Mutating a nanobody against citrate lyase acyl carrier protein

Target, bacterial citrate lyase acyl carrier protein: MELKKPAAAGTMESSDVMVTMCPNPGGGIQIELDSDVKAIFGRAIERTARDVLEEFGVKDALVRMVDKGALDFTIRARVQCAICRSAEVRYDWAKEDPCDRI

Starting nanobody, numbered sequentially along the chain: QVQLVESGGGLVQPGGSLRLSCAASGFTSEFGLMNWVRQPPGKGLEWVSGIMMLNGYTVYADSVEGRFTIIRDNDKKMVYLQMTSLKTEDTAVYYCAKDNGYGVPYDLSYLDHEGQGTQVTVSS

Computed backbone of the complex, before any changes:
């Protein structure tokens, strides 16, 4: 899956994560993480983001994450949403769209 | 912190060219977009163009695509806007702006501009 434009998902609110994503043709996946819990959970947060990128077949991306204590499923949802927005694709959710979740 | 200084504005005729400069002292974010925004007379800000400082990826508003080129120089900490085929509708104060890292990269709500801007006037 190719990213086509810079995009973002999430908020800066408590228990959320802001995920910003930009195309990076030929540059691989690079993640910048800003998190109050980075020392303890940084590797886990980054792994979750990389797992989602791999699941969607994204090989090249610049990813910035500003974590305010998001749980794993929130991180996954925001990364999925940022991918779909950046790639301009509609995800088949058989369920709710995570970008528009209430 | 980051200091943004715009220059290079002026008076030009329709169809003319102009190059704007933005000196971004103190800016070191590798994952941020640097942007040009403009404020036409009596109107609000509108986003013009952005460039990812790390990899040089560029984006343009539909109204300027094909006519404007955003350029970076990471060594000099400079961003330029090369404008060609200028129209009277391009008349505005132009600001350079950094994204604040908190949202959609080229959404005005998430851009910080602190400079005085540079006036571009396109008039016959």
């Amino acid at each position: 899956m190719e990213l086509k434009k810079p995009a973002a998902a999430g908020t800066m609110e408590s228990s959320d994560v802001m995920v910003t994503m930009c195309p990076n043709p030929g540059g691989g996946i690079q993640i910048e993480l800003d998190s109050d819990v980075k020392a303890i959970f940084g590797r886990a947060i980054e792994r979750t983001a990389r797992d989602v990128l791999e699941e969607f077949g994204v090989k090249d991306a610049l990813v910035r994450m500003v974590d305010k204590g998001a749980l794993d499923f929130t991180i996954r949802a925001r990364v999925q949403c940022a991918i779909c927005r950046s790639a301009e694709v509609r995800y088949d959710w058989a369920k709710e769209d995570p970008c528009d979740r209430i | 912190q980051v200091q943004l200084v715009e220059s290079g504005g002026g008076l030009v005729q329709p169809g003319g060219s102009l190059r704007l400069s933005c000196a971004a002292s103190g800016f070191t974010s590798e994952f941020g977009l640097m942007n040009w925004v403009r404020q036409p007379p009596g109107k609000g800000l509108e986003w013009v163009s952005g460039i990812m400082m790390l990899n040089g990826y560029t984006v343009y508003a539909d109204s300027v695509e094909g006519r404007f080129t955003i350029i970076r120089d990471n060594d000099k900490k400079m961003v330029y806007l090369q404008m060609t085929s200028l129209k009277t509708e391009d008349t505005a104060v132009y600001y350079c702006a950094k994204d604040n890292g908190y949202g959609v990269p080229y959404d005005l709500s998430y851009l910080d501009h602190e400079g005085q801007g540079t006036q571009v006037t396109v008039s016959s």

All structures and binding effects here are computed predictions, not measurements.

Problem 1. The starting nanobody is the parent until a mutant outranks it. What does Y106R do?
Solution. It is predicted to diminish binding. Binder Tyr106 only grazes target Pro6, yet the arginine mutant cannot be placed reliably. A positive charge near target Lys5 may be unwelcome.

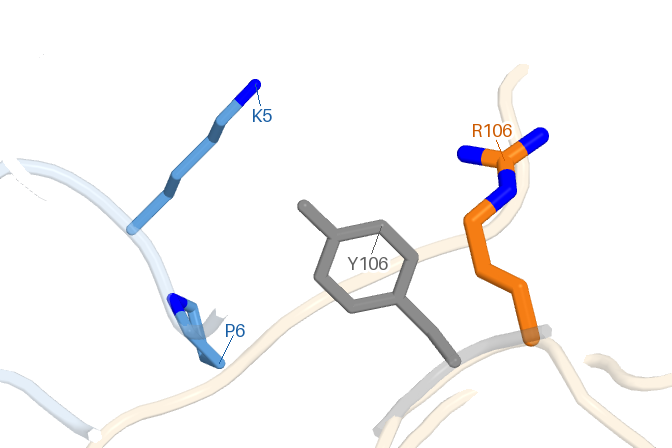
Y106R beside target Lys5 and Pro6, with the old side chain gray, the new one orange and target residues blue. These views use one predicted model apiece and draw its polar contacts as dashes; some don't hold up in repeat predictions, and the text doesn't count them.

Problem 2. How does N55G fare?
Solution. It ranks far lower. Binder Asn55 hydrogen-bonds to the target's Asn24 and Pro23 backbone. Glycine has no side chain to offer this loop, which probably explains why the mutant finds no convincing pose.

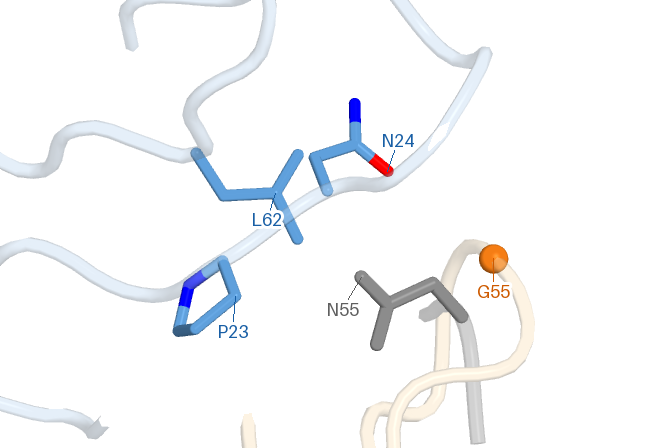
N55G with target Pro23, Asn24 and Leu62.

Problem 3. What follows from L33W?
Solution. It is predicted to boost binding greatly, and this mutant becomes the parent. Binder Leu33 rests on target Pro6, while tryptophan reaches both Pro6 and Cys22. Its broad ring likely covers this nonpolar patch more fully. Binder Phe31 also gains contact with target Arg64.

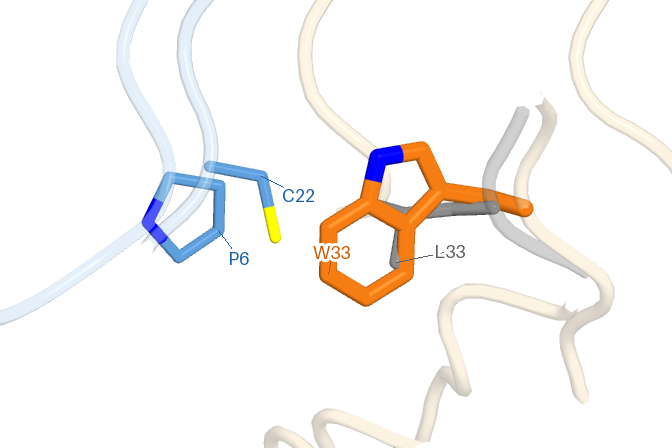
L33W with target Pro6 and Cys22.

Problem 4. What happens when Y57L and G103Q are combined?
Solution. The predicted effect is negative. Leucine keeps binder Tyr57's packing against target Cys22 and Pro23 but, lacking a hydroxyl, loses the hydrogen bond to the target's Lys4 backbone. Binder position 103 remains marginal to the interface. The lost bond is a plausible cause, though neither mutation is tested alone.

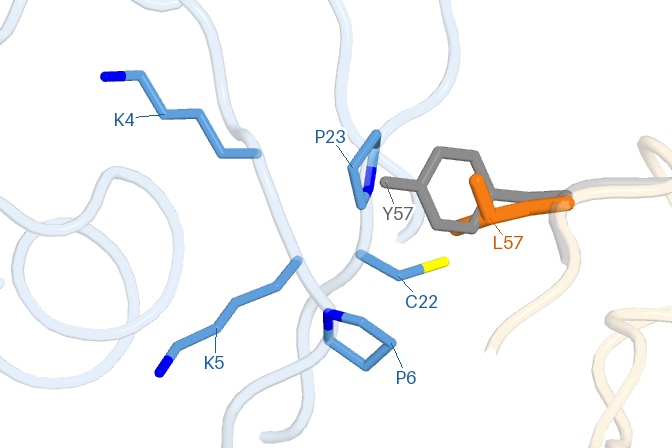
Y57L with target Lys4, Cys22 and Pro23.

Problem 5. Does S109G change the ranking?
Solution. Hardly, so the parent stays. Neither serine nor glycine at binder position 109 makes lasting contact with the target.

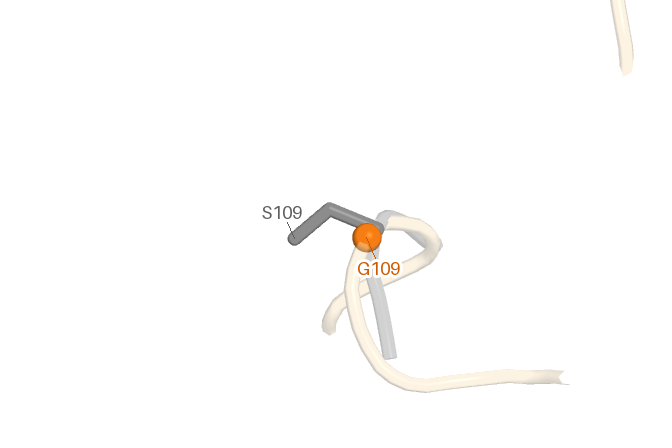
S109G, with no target residue close enough to draw.

Problem 6. How do G101F and Y102F perform together?
Solution. The predicted effect is neutral, and neither is kept. Binder Phe102 lies against target Met12 and Val66 as tyrosine does, suggesting the hydroxyl is dispensable. Binder Phe101 packs against target Arg64, which glycine only skims, but binder Val104 loses target Ala8, perhaps offsetting that gain.

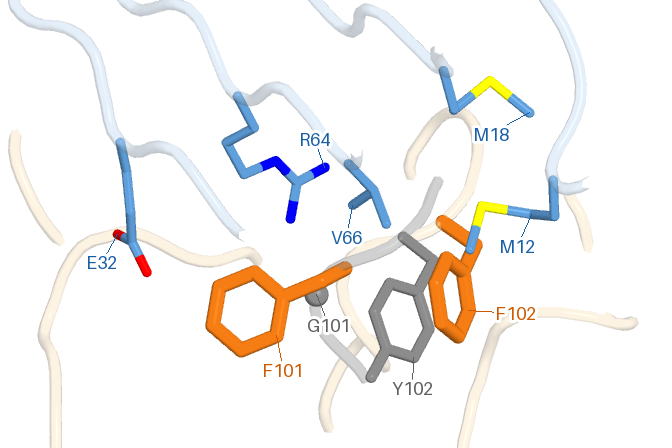
G101F and Y102F with target Met12, Arg64 and Val66.

Problem 7. What about Y102R?
Solution. It ranks about level with the parent, which is retained. Binder Arg102 keeps tyrosine's contact with target Met12 but gives up target Val66. Arginine's long hydrocarbon stem may partly stand in for the ring.

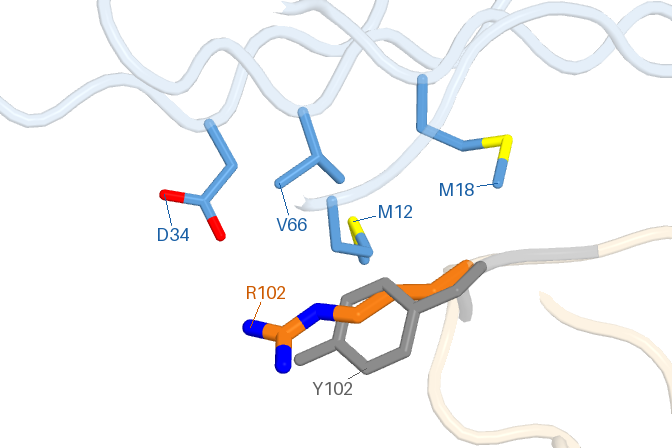
Y102R with target Met12, Asp34 and Val66.

Problem 8. How does W33V compare with the parent?
Solution. It is predicted to diminish binding sharply. Without binder Trp33 covering target Pro6 and Cys22, no reliable complex emerges. Valine is nonpolar too, but probably too short to span them.

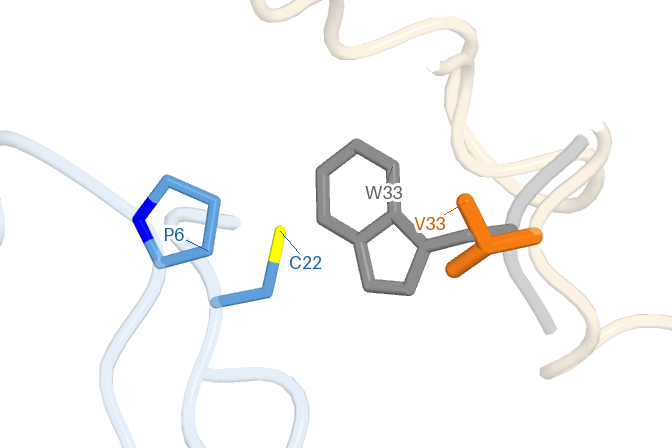
W33V with target Pro6 and Cys22.

Problem 9. What comes of pairing N55L with Y106V?
Solution. The mutant ranks far lower and has no trustworthy pose. Leucine is close to binder Asn55 in size but cannot reproduce its hydrogen bonds to target Pro23 and Asn24. In this parent, binder Tyr106 also hydrogen-bonds to the target's Pro6 backbone, so both mutations may contribute.

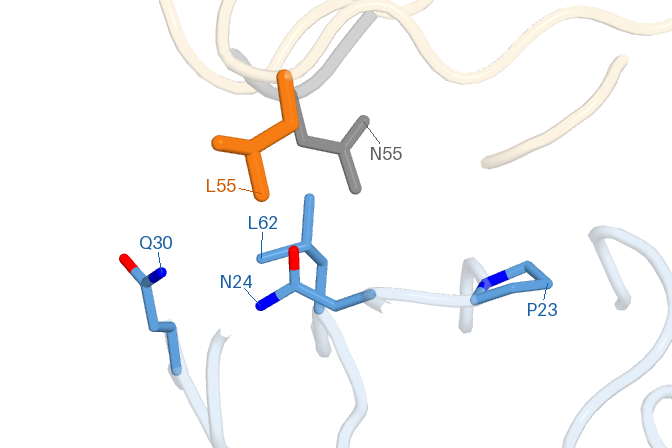
N55L laid onto the parent's pose, with target Pro23, Asn24 and Leu62.

Problem 10. Where does Y110F rank?
Solution. It ranks about the same and is not adopted. Either ring at binder position 110 merely brushes target Met18, so the hydroxyl seems to matter little.

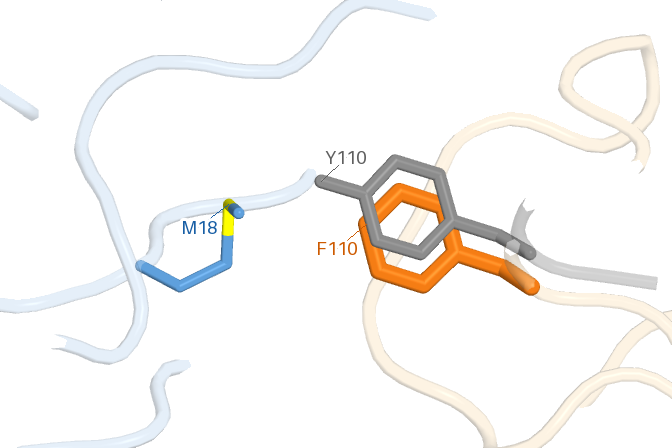
Y110F with target Met18.

Problem 11. What is the effect of L54I with N55P?
Solution. The predicted effect is strongly negative, and the mutant's placement is uncertain. Binder Leu54 and Asn55 both lean on target Leu62 in the parent. Isoleucine stays nonpolar, whereas proline cannot supply asparagine's hydrogen bonds and constrains the backbone. Given N55G, proline is the likelier cause, though L54I may add to it.

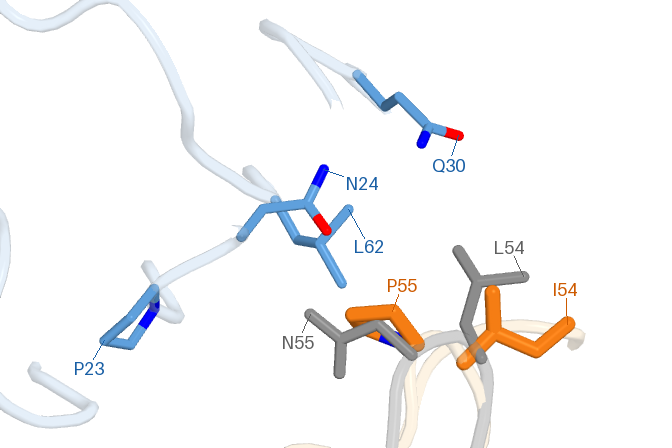
L54I and N55P laid onto the parent's pose, with target Pro23, Asn24 and Leu62.

Problem 12. How does L54T fare alongside Y57L?
Solution. The pair ranks far lower. Binder Thr54 still meets target Leu62, with less nonpolar surface than leucine. Binder Leu57 again lacks the bond to target Lys4, and binder Phe31 loses target Val63. These losses may add up, but their shares cannot be separated.

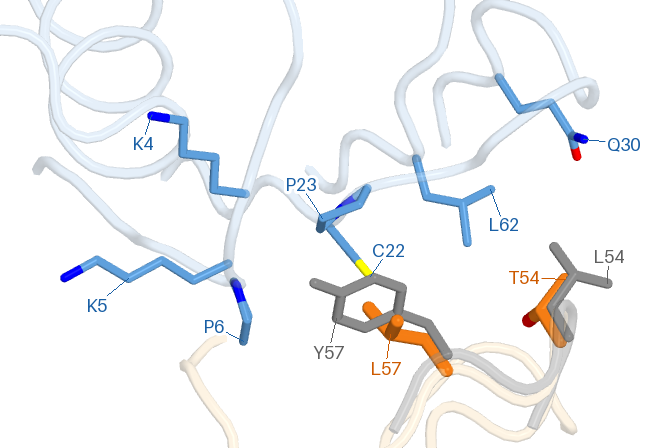
L54T and Y57L with target Lys4, Cys22, Pro23 and Leu62.

Problem 13. What does L54Y do?
Solution. Predicted binding is essentially unchanged, and the parent stays. Binder Tyr54 keeps the contact with target Leu62 and adds packing and a hydrogen bond with target Gln30. Binder Ser29 gains a hydrogen bond to target Glu32, while binder Phe31 trades target Arg64 for Ile31. The contacts do not explain why these additions bring no benefit.

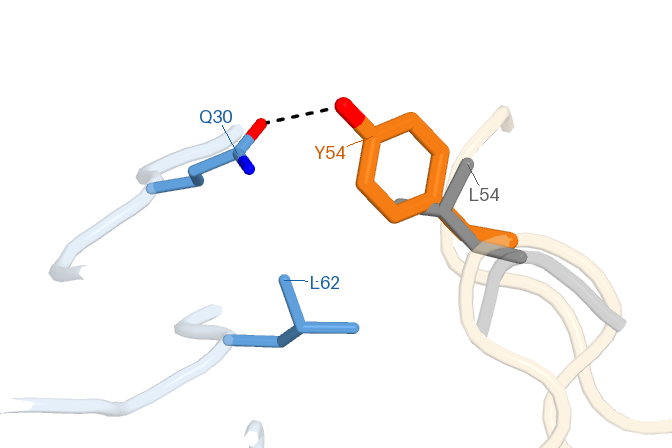
L54Y with target Gln30 and Leu62.

Problem 14. What if G32Y accompanies V104G?
Solution. The predicted effect is neutral, and neither is carried forward. Binder position 32 only grazes target Arg64 either way. Glycine gives up binder Val104's packing against target Pro6, Ala7 and Ala8, and binder Phe31 loses target Arg64. Those contacts appear expendable in this mutant.

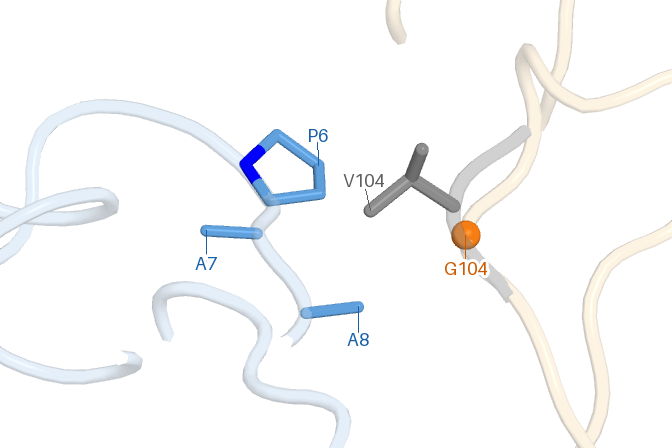
V104G with target Pro6, Ala7 and Ala8.

Problem 15. How do S29R and Y106E fare together?
Solution. They are predicted to boost binding, making this mutant the parent. Neither new side chain holds a steady contact, so binder Ser29's light touch on target Glu32 and binder Tyr106's bond to target Pro6 disappear. Elsewhere, binder Phe31 shifts from target Glu32 to Thr20, and binder Val104 loses target Ala8. Target Arg64 exchanges its salt bridge with binder Asp99 for a backbone hydrogen bond with binder Asn100 and packing with binder Tyr102. The benefit may come from this rearrangement, and neither mutation can be credited alone.

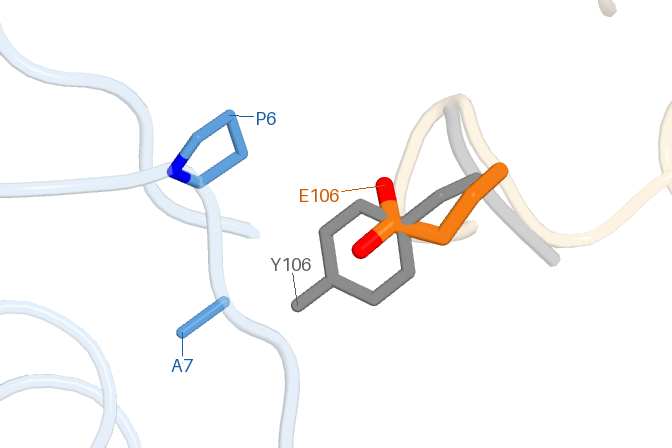
Y106E with target Pro6 and Ala7.

Problem 16. What results from G101F plus V104G?
Solution. The mutant ranks lower. Binder Phe101 packs against target Asp34, Arg64 and Val66 and forms a backbone hydrogen bond with that arginine. However, binder Gly104 abandons target Pro6 and Ala7, binder Phe31 leaves target Thr20, and binder Tyr102 leaves target Arg64. Each mutation appears earlier in a neutral pair, so their cost seems to depend on context.

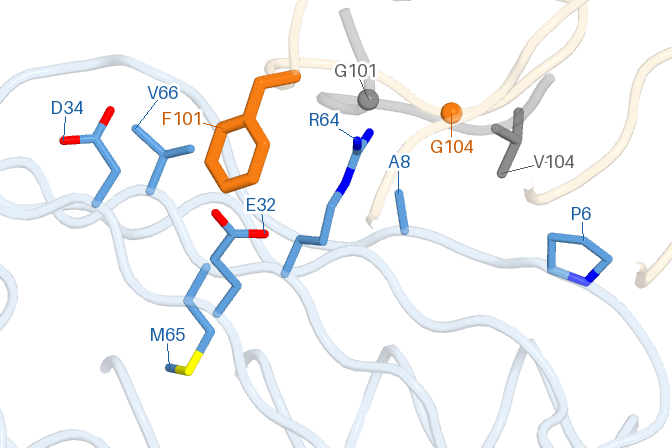
G101F and V104G with target Pro6, Asp34, Arg64 and Val66.

Problem 17. Where does W33V with Y102F rank?
Solution. It ranks far lower, with no dependable pose. In the parent, binder Tyr102 contacts target Met12, Arg64 and Val66 and has a backbone hydrogen bond with target Thr20, all of which phenylalanine could in principle keep. Shrinking binder Trp33 over target Pro6 and Cys22 is the likelier cause, given W33V alone.

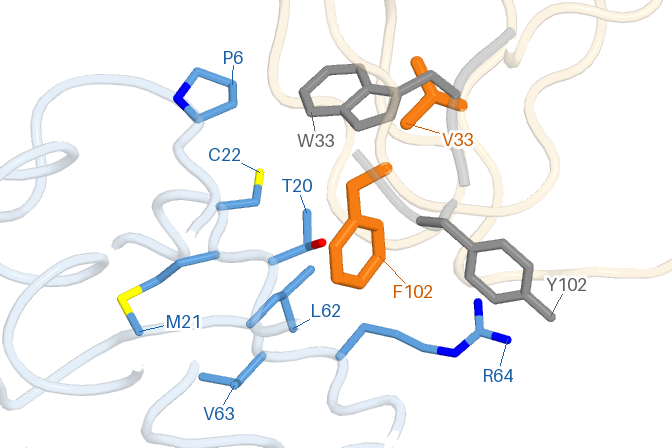
W33V and Y102F laid onto the parent's pose, with target Pro6, Thr20, Cys22 and Arg64.

Problem 18. What do Y57N and G103K do together?
Solution. They are predicted to diminish binding greatly, leaving the complex poorly defined. Asparagine is probably too short to replace binder Tyr57 against target Lys4, Cys22 and Pro23. Lysine adds bulk and charge where binder Gly103 skims target Ala8, Met18 and Thr20. Either could be responsible.

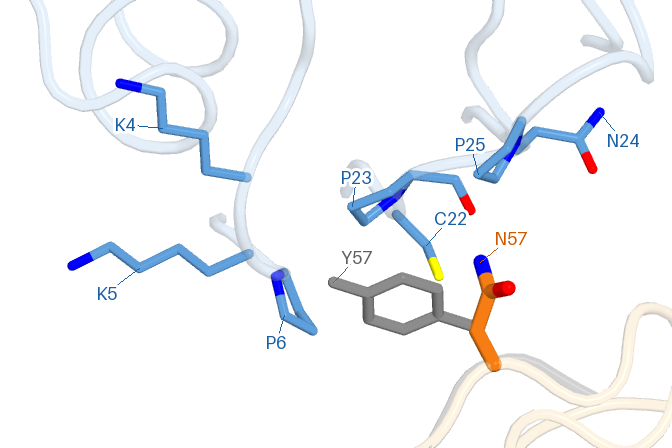
Y57N laid onto the parent's pose, with target Lys4, Cys22 and Pro23.

Problem 19. How does V59L with P105M compare?
Solution. The predicted effect is strongly negative. Binder Val59 and Pro105 both rest on target Pro6, a contact that leucine keeps and methionine loses. Binder Phe31 also loses target Thr20 and Arg64, and binder Tyr102 its bond to target Thr20. Proline's rigidity may hold the binder loop in shape, though its role is not isolated.

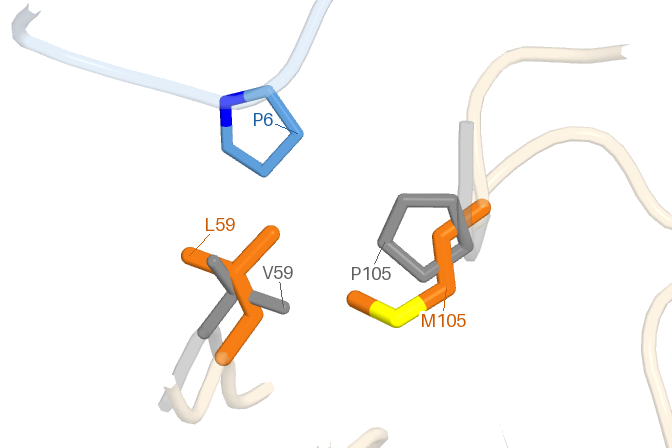
V59L and P105M with target Pro6.

The best design carries S29R, L33W and Y106E and ranks far higher than the start: QVQLVESGGGLVQPGGSLRLSCAASGFTREFGWMNWVRQPPGKGLEWVSGIMMLNGYTVYADSVEGRFTIIRDNDKKMVYLQMTSLKTEDTAVYYCAKDNGYGVPEDLSYLDHEGQGTQVTVSS

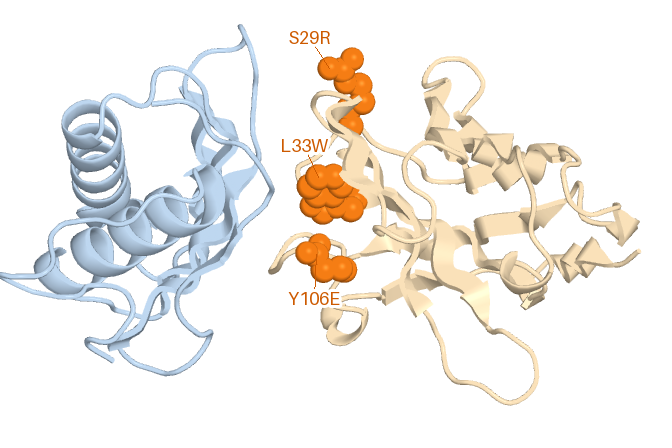
The final complex, with the target pale blue, the binder pale orange and side chains that differ from the start as orange spheres.

The predictions favor a binder that covers the target's nonpolar patches and hydrogen-bonds to the loops beside them. The clearest preferences are a large aromatic, tryptophan, at binder position 33 over target Pro6 and Cys22, and asparagine at binder position 55 for target Pro23 and Asn24. Paired mutations also support keeping binder Tyr57, which reaches the target's Lys4 backbone, and the compact binder residues Val59 and Pro105 against target Pro6.

Binder Phe31, Met52 and Leu54 supply nonpolar packing around target Leu62, with tyrosine also accepted at 54. Binder position 102 tolerates several large side chains that reach target Met12. The predictions argue against shrinking binder position 33, removing the hydrogen-bonding side chain at 55 or placing arginine at 106, and extra contacts alone do not ensure a higher rank.